Researcher: The target is a DUF1573 domain-containing protein from Bacteroides.

Target sequence: MKLFISHFFLTSMLLSLFTACRKLASQPVVQKIQNADICFKDTVHSFGIIPLSQPTDSFDFIFTNCGEGRLVVLGVETSCHCTKAFYPHIPINPGEKSFVRVVYDGRERQTEYFNKSIRVITNAKKECITLGISGRLQ

Starting minibinder: DLLIKIKKMLKEVKKVKNSKDIIKFMKKLYKLIENEEGVSEDLKFMVEVLLEAAEKGKISLKTAKDNAKRIIEMIIEELES

In silico complex, binder last:
């Protein structure tokens, strides 16, 4: 109770060599947020040929929280309405795996070769990771 | 009542139009939930992460609003369960 009040109001944290209480109170929040890291198994995927008769396909980009802090995916941005992404909406603990599901939807498109980027925004040290999908809708 | 306040914030998030105001909004949200036992520590942590990213200019206004809306919806589900 008293430790919370004393630790939260401090520029004076910087003034003292008393380490035990201040280390305990100040470090856990900063370390949790900044020590997360994201490691993707693969960052690119080729769908090959997606037939116009069934013009959708999906791939799960598996990742691990390879850091020591809790990982949050803050957003996923795609460059095209033909590309949709789904991602976890809760924190991922150190060592845990999850995935970003990317769906190519060619239902309103014509024969094309495609190469699309997906930006994954996280609280990890490398804040933005680019994933790629490619293929041919035919 | 906390649930009433949180439901009001769900409506207000759509009206936020700039980065300064979304930061203020998220600070208000955190203050409402930080000591509430009915809100999971996961959701409290997510608000802290979102707020830090917004303060550092690491996310767009749209991304911040979408995340805040989703977190608020999850808080409402916890409080109603």
């Amino acid at each position: 109770m008293k430790l919370f009040i004393s630790h939260f109001f401090l520029t004076s944290m910087l003034l003292s060599l008393f380490t035990a209480c201040r280390k305990l109170a100040s470090q856990p929040v900063v370390q949790k947020i900044q020590n997360a890291d994201i490691c993707f198994k693969d960052t690119v995927h080729s769908f090959g040929i997606i037939p116009l008769s069934q013009p959708t396909d999906s791939f799960d980009f598996i990742f691990t929280n390879c850091g020591e802090g809790r990982l949050v995916v803050l957003g996923v941005e795609t460059s095209c309405h033909c590309t949709k992404a789904f991602y976890p909406h809760i924190p991922i603990n150190p060592g845990e795996k999850s995935f970003v599901r990317v769906v190519y939807d060619g239902r309103e498109r014509q024969t094309e070769y495609f190469n699309k980027s997906i930006r994954v925004i996280t609280n990890a040290k490398k804040e933005c990771i680019t994933l790629g999908i490619s293929g041919r809708l035919q | 009542d906390l649930l009433i306040k949180i439901k009001k914030m769900l409506k207000e998030v759509k009206k936020v139009k700039n980065s300064k105001d979304i930061i203020k909004f998220m600070k208000k949200l955190y203050k409402l939930i930080e000591n509430e036992e009915g809100v999971s520590e996961d959701l409290k942590f997510m608000v802290e992460v979102l707020l830090e990213a917004a303060e550092k200019g690491k996310i767009s206004l749209k991304t911040a609003k979408d995340n805040a809306k989703r977190i608020i919806e999850m808080i409402i589900e916890e409080l109603e369960s």

Modeller: All structures and binding effects here are computed, not measured.

Researcher: Do E41R, F45H and L50Q render the binder less effective?

Modeller: Yes, far less effective, by prediction. The binder's Phe45, on helix 3, lies against the target's Ile33, Arg70, Val72 and Pro91, while histidine keeps only Pro91. Gln50 reaches target Leu74, and position 41 makes no lasting contact either way. Losing the phenyl ring's nonpolar cover is a plausible cause, though the replacements come together.

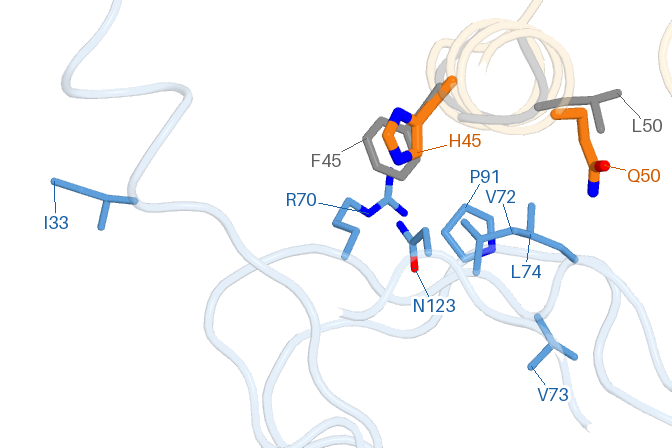
F45H and L50Q near target Ile33, Arg70, Val72, Leu74 and Pro91, with old side chains gray, new ones orange and target residues blue. These views use one predicted model apiece and draw its polar contacts as dashes; some don't hold up in repeat predictions, and the text doesn't count them.

Researcher: Does the variant with M46H and E52M lose affinity?

Modeller: No, predicted affinity is about preserved. The binder's Met46, also on helix 3, rests on the target's loop at His89, Ile90 and Pro91. Histidine gives up Ile90 and Pro91 but touches Val72 and hydrogen-bonds to the His89 backbone, perhaps an even trade. Position 52 goes from a marginal contact to nothing steady.

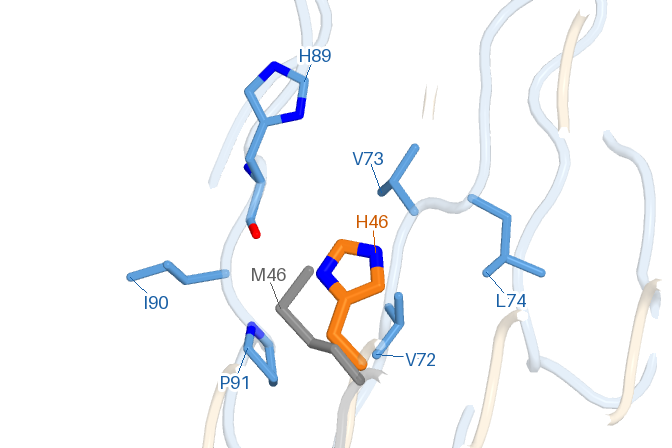
M46H beside target Val72, His89, Ile90 and Pro91.

Researcher: Would F45L, M46F and S60T be worth keeping?

Modeller: No, predicted binding declines steeply. The binder's Leu45 retains only target Ile33, and Phe46 meets Val72 and His89, so neither covers Pro91. That loss may outweigh the new hydrogen bond from Thr60, in the binder's loop, to target Glu77.

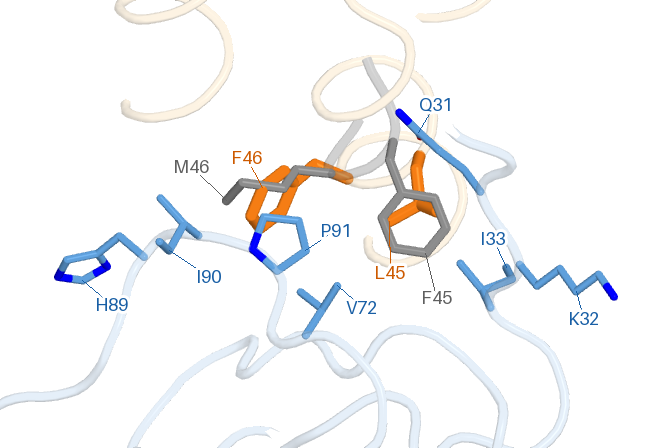
F45L and M46F with target Ile33, Val72, His89 and Pro91.

Researcher: Tighter or looser binding after F45A, K56T and K58L?

Modeller: Much looser, in the prediction. The binder's Ala45 is too short to hold any of the ring's contacts. In the binder's loop, Leu58 gives up lysine's salt bridge to target Glu127, while position 56 is peripheral either way. Either loss could matter, but removing Phe45 is becoming a common thread.

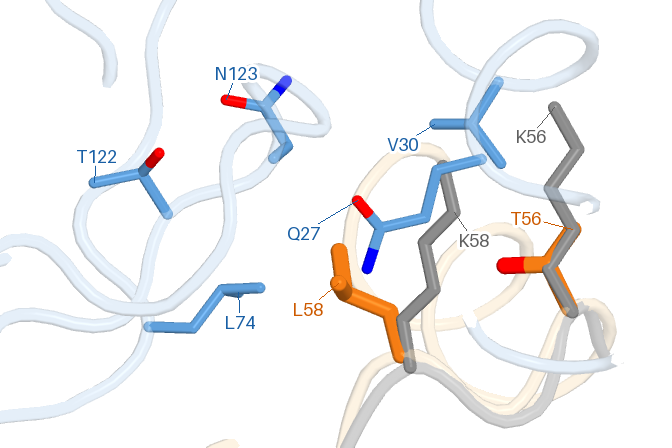
K58L and K56T near target Leu74, Thr122 and Asn123, with the old binder laid onto the new pose.

Researcher: Would F45A, V49M and E52T hurt how the binder sticks?

Modeller: Yes, they're predicted to hurt badly. This variant has no reliable docked arrangement, so its contacts can't be read. It removes the binder's Phe45 and lengthens Val49, which normally sits against the target's Val72, Leu74 and Asn123. Disturbing both may undo the hydrophobic centre of the interface.

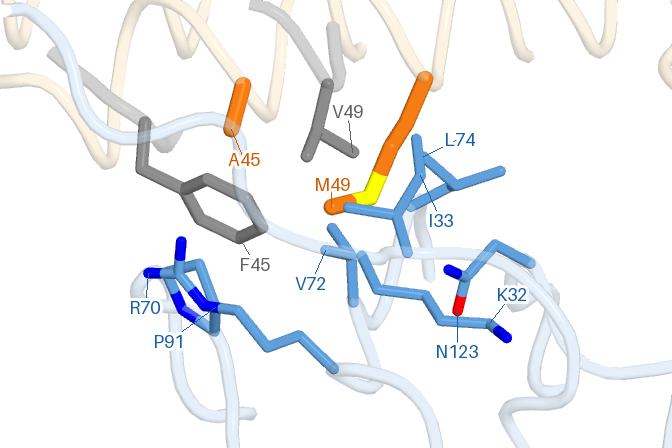
V49M and F45A with target Ile33, Val72, Leu74, Pro91 and Asn123.

Researcher: Are E48Q, S60R and R70I likely to make the binder stickier?

Modeller: Yes, it's predicted to be stickier. The binder's Ser60 only grazes target Glu77, whereas arginine reaches it and forms a salt bridge, despite the like charge of target Arg119 nearby. On binder helix 4, Ile70 gives up arginine's hydrogen bond to target His89 but still rests against it. Position 48 stays uninvolved. The salt bridge is an attractive explanation, though it isn't isolated. All three replacements carry forward into the best design so far.

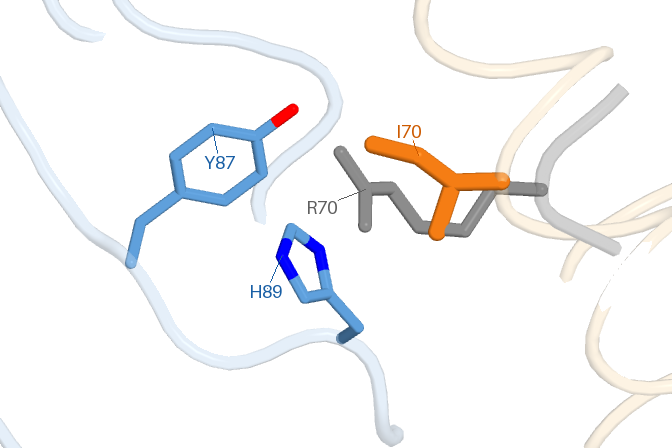
R70I beside target Tyr87 and His89.

Researcher: Do D42Q and K58H render that design less effective?

Modeller: No, it's predicted to be about equally effective. The binder's Asp42, on helix 3, pairs with target Arg70 and touches Pro91. Glutamine keeps only Pro91, but the binder's Glu41 takes over the pairing, which may compensate. His58 still touches target Glu127 without a salt bridge, suggesting that bridge is dispensable.

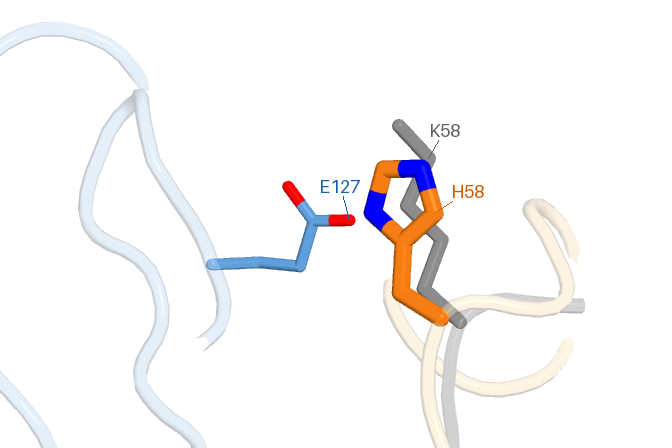
K58H beside target Glu127.

Researcher: Does the variant with D42E and I70V lose affinity?

Modeller: Yes, much of the predicted affinity is lost. The binder's Glu42 touches target Pro91 but misses the salt bridge to Arg70, and nothing steps in. The binder's smaller Val70 still meets target His89. The unpaired target arginine may contribute, but the contacts hardly explain so large a drop.

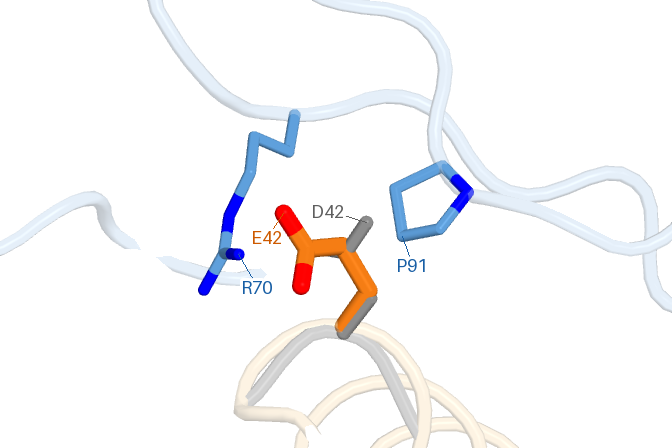
D42E beside target Arg70 and Pro91.

Researcher: Would M46V and N67H be worth keeping?

Modeller: Yes, predicted binding improves, and both join the best design so far. The binder's compact Val46 keeps target Val72 and Pro91 while releasing His89 and Ile90. On helix 4, His67 preserves asparagine's contact and backbone hydrogen bond with target Leu74, and its ring adds packing and a hydrogen bond with Tyr87. The pose shifts too, so the gain may come from either replacement or from their combined fit.

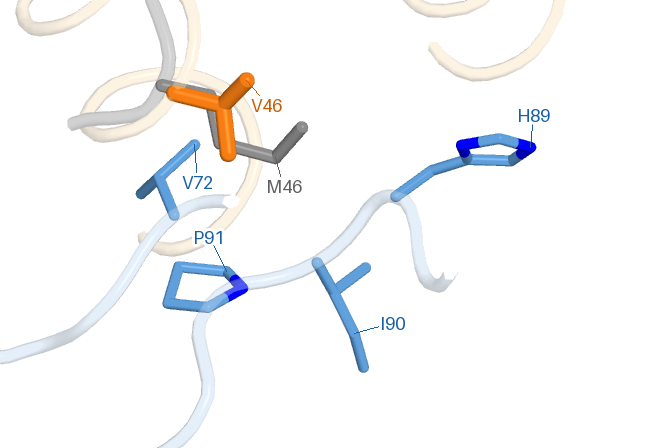
M46V with target Val72, His89, Ile90 and Pro91.

Researcher: Tighter or looser after D42N and A53E?

Modeller: Far looser, by prediction, with no dependable pose to inspect. The binder's Asn42 lacks the charge that pairs with target Arg70, and Glu53 puts a charge where alanine skims the hydrophobic target Leu74. Either could be responsible.

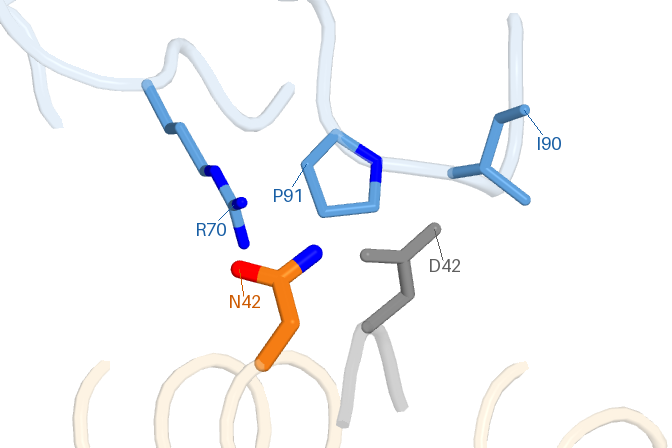
D42N near target Arg70, Ile90 and Pro91.

Researcher: Would F45Q and V49M hurt how it sticks?

Modeller: Yes, they're predicted to hurt. The binder's Gln45 hydrogen-bonds to target Arg70 and the Gln31 backbone and touches Ile33, but leaves Val72 and Pro91. Met49 trades target Leu74 for Ile33. New hydrogen bonds apparently don't repay the lost nonpolar packing.

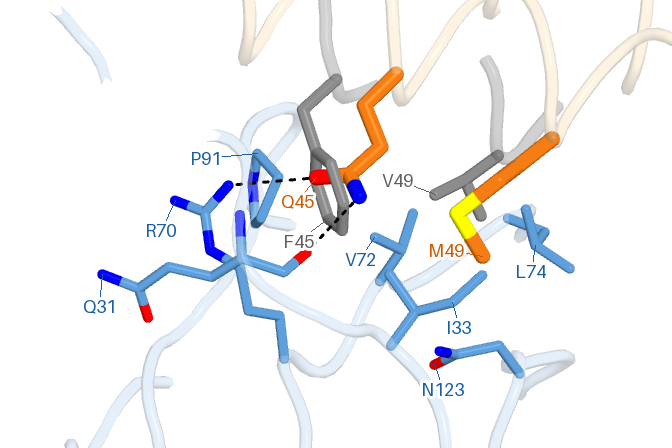
V49M and F45Q with target Gln31, Ile33, Arg70, Val72, Leu74 and Pro91.

Researcher: Are D42P and K58A likely to make it stickier?

Modeller: No, predicted binding is essentially unchanged. Both positions lose their salt bridges, though the binder's Pro42 still touches target Pro91. The binder's Glu41 now pairs with target Arg70, and its Lys56 with target Glu127. Neighbouring charges seem able to stand in at these sites.

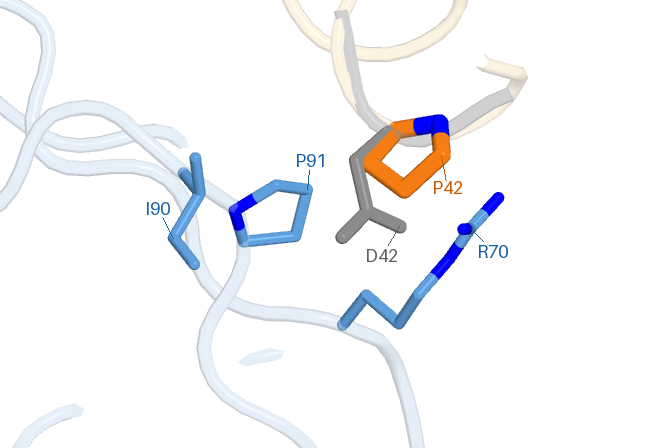
D42P near target Arg70, Ile90 and Pro91.

Researcher: Do V49Y and T63V render the binder less effective?

Modeller: Yes, less effective in the prediction. The binder's bulky Tyr49 keeps target Asn123 but loses Val72 and Leu74. On helix 4, Thr63 hydrogen-bonds to target Glu77; valine has a similar shape but no hydroxyl, and touches Gly75 instead. Both losses could contribute.

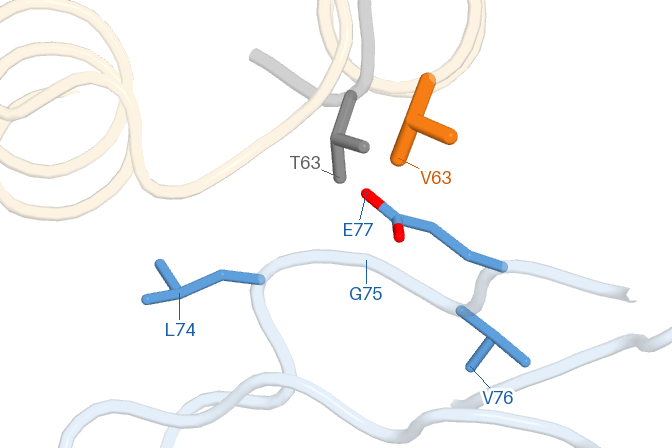
T63V beside target Leu74, Gly75, Val76 and Glu77.

Researcher: Does the variant with V46L, K58R and R60Q lose affinity?

Modeller: Yes, predicted affinity is lost. The binder's Leu46 and Arg58 keep their predecessors' target partners, but neutral Gln60 only brushes target Glu77. That broken salt bridge is the likeliest cause, although a subtler misfit of leucine remains possible.

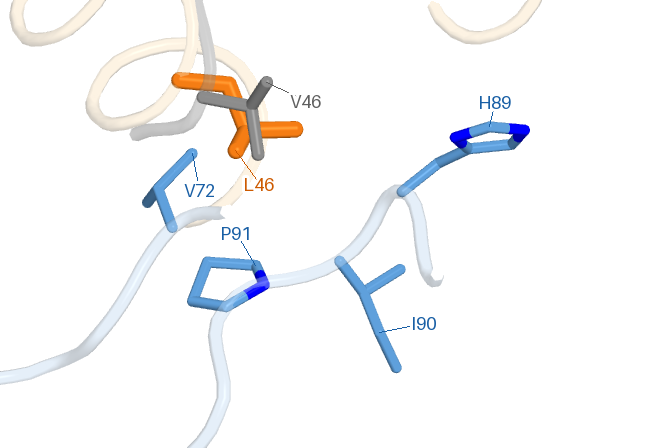
V46L with target Val72, His89, Ile90 and Pro91.

Researcher: Would D42E, L43K and E52Q be worth keeping?

Modeller: Not especially; predicted binding barely changes. The binder's Glu42 again misses target Arg70, but here Glu41 picks it up. Binder positions 43 and 52 are marginal before and after. So glutamate at 42 can be tolerated, perhaps provided another acid serves that arginine.

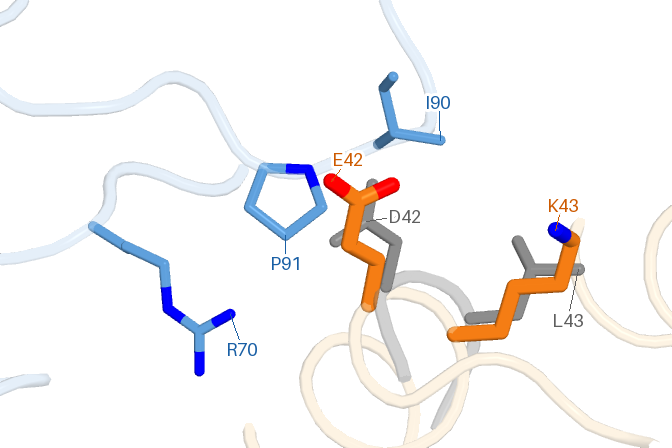
D42E and L43K near target Arg70, Ile90 and Pro91.

Researcher: Tighter or looser after R60K and T63K?

Modeller: Looser, by prediction. The binder's Lys60 keeps the positive charge yet scarcely reaches target Glu77. Lys63 touches Glu77 but hydrogen-bonds to the target's Val76 backbone instead, and the binder's His67 loses target Tyr87. This site seems to need suitable geometry as well as charge.

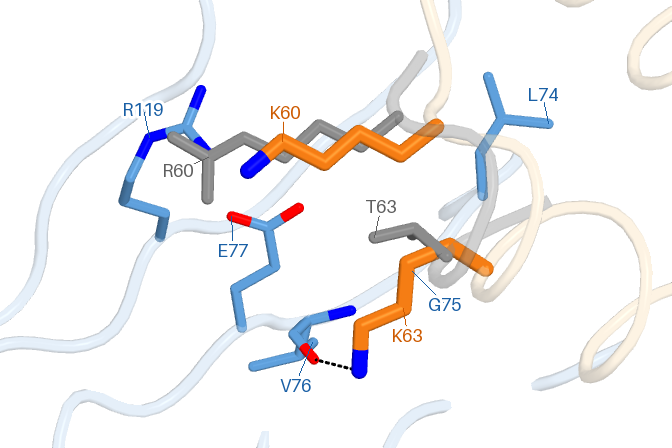
T63K and R60K with target Val76, Glu77 and Arg119.

Researcher: Would F45Y and E52R hurt how it sticks?

Modeller: No, the prediction shows no real effect. The binder's Tyr45 covers target Arg70, Val72 and Pro91 just as phenylalanine does, which suggests that the shared six-membered ring is what counts. Binder position 52 has no lasting contact with either charge.

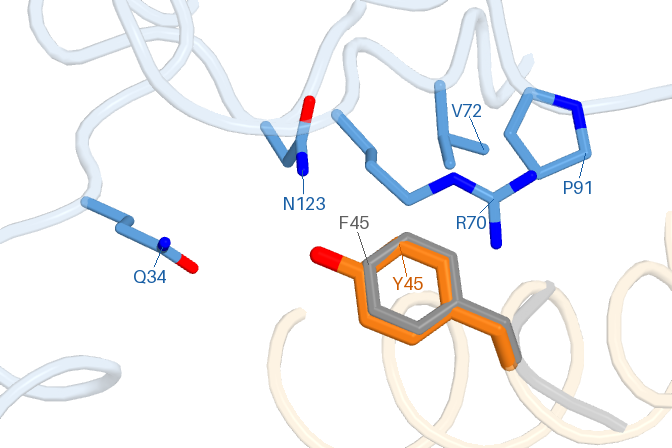
F45Y against target Arg70, Val72 and Pro91.

Researcher: Are R60S, H67N and I70R likely to make it stickier?

Modeller: No, it's predicted to be less sticky. These restore the binder's starting residues. Ser60 offers target Glu77 a hydrogen bond in place of the salt bridge, Asn67 keeps only its bond to the target's Leu74 backbone, and the binder's Arg70 still touches target His89. The decline supports the earlier replacements as a group, without separating them.

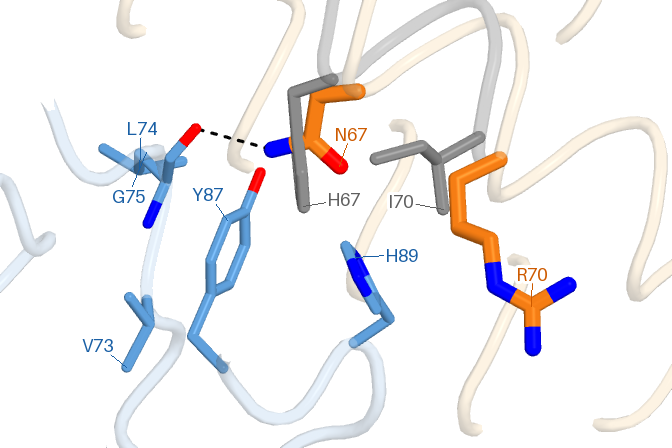
H67N and I70R with target Leu74, Tyr87 and His89.

Researcher: Do D42E, I59W and R60H render it less effective?

Modeller: Yes, it's predicted to be less effective. The binder's Glu42 leaves target Arg70 unpaired, and His60 touches target Glu77 without a salt bridge. In the binder's loop, Trp59 meets target Leu74 as isoleucine does, but Val49 loses that contact. Lost charge pairs and crowding may both contribute.

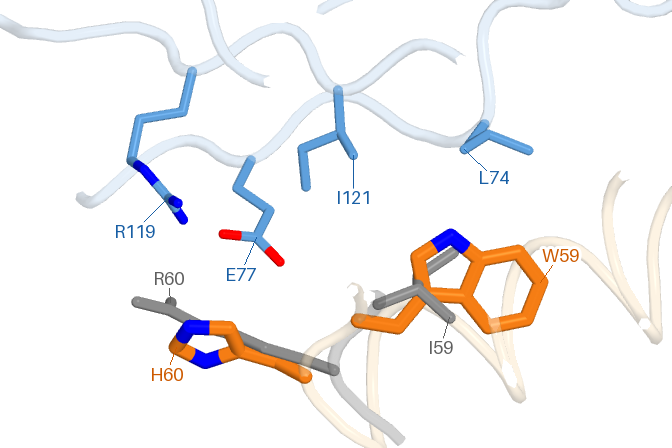
R60H and I59W with target Leu74, Glu77, Arg119 and Ile121.

Researcher: Which design is best overall?

Modeller: The one carrying M46V, E48Q, S60R, N67H and R70I. Its predicted binding is far better than the starting design's, and its interface is modelled with confidence.

Its sequence: DLLIKIKKMLKEVKKVKNSKDIIKFMKKLYKLIENEEGVSEDLKFVVQVLLEAAEKGKIRLKTAKDHAKIIIEMIIEELES

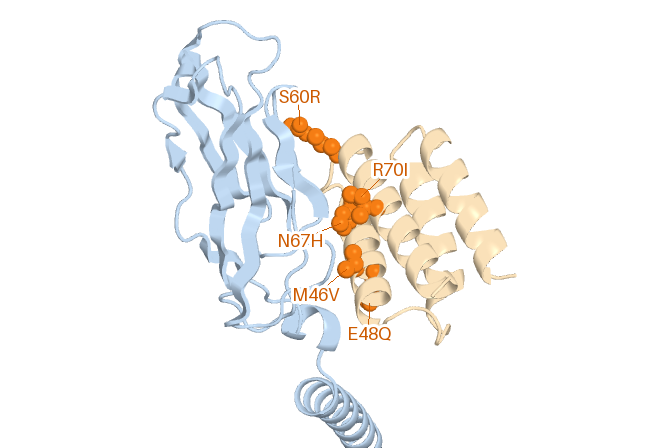
The whole final complex, with the target pale blue, the binder pale orange and side chains that differ from the start as orange spheres.

Researcher: What does this target want from a binder?

Modeller: The predictions favor a hydrophobic centre on binder helix 3: phenylalanine or tyrosine at 45 over the target's Arg70, Val72 and Pro91, compact valines at 46 and 49, and Leu50, with the loop's Ile59, against target Leu74.

Around that centre, they favor Arg60 and Thr63 on the binder engaging target Glu77, His67 linking the target's Leu74 backbone and Tyr87, and Ile70 and Met74 resting on target His89. Target Arg70 appears to want an acidic partner, from binder position 42 or 41. Binder positions 52 and 58 look forgiving.

They disfavor losing the six-membered ring at binder position 45, enlarging 49, replacing Arg60 or Thr63, and leaving target Arg70 unpaired. Since every variant combines replacements, these preferences remain inferences, firmest where a pattern repeats, as it does at binder positions 45 and 60.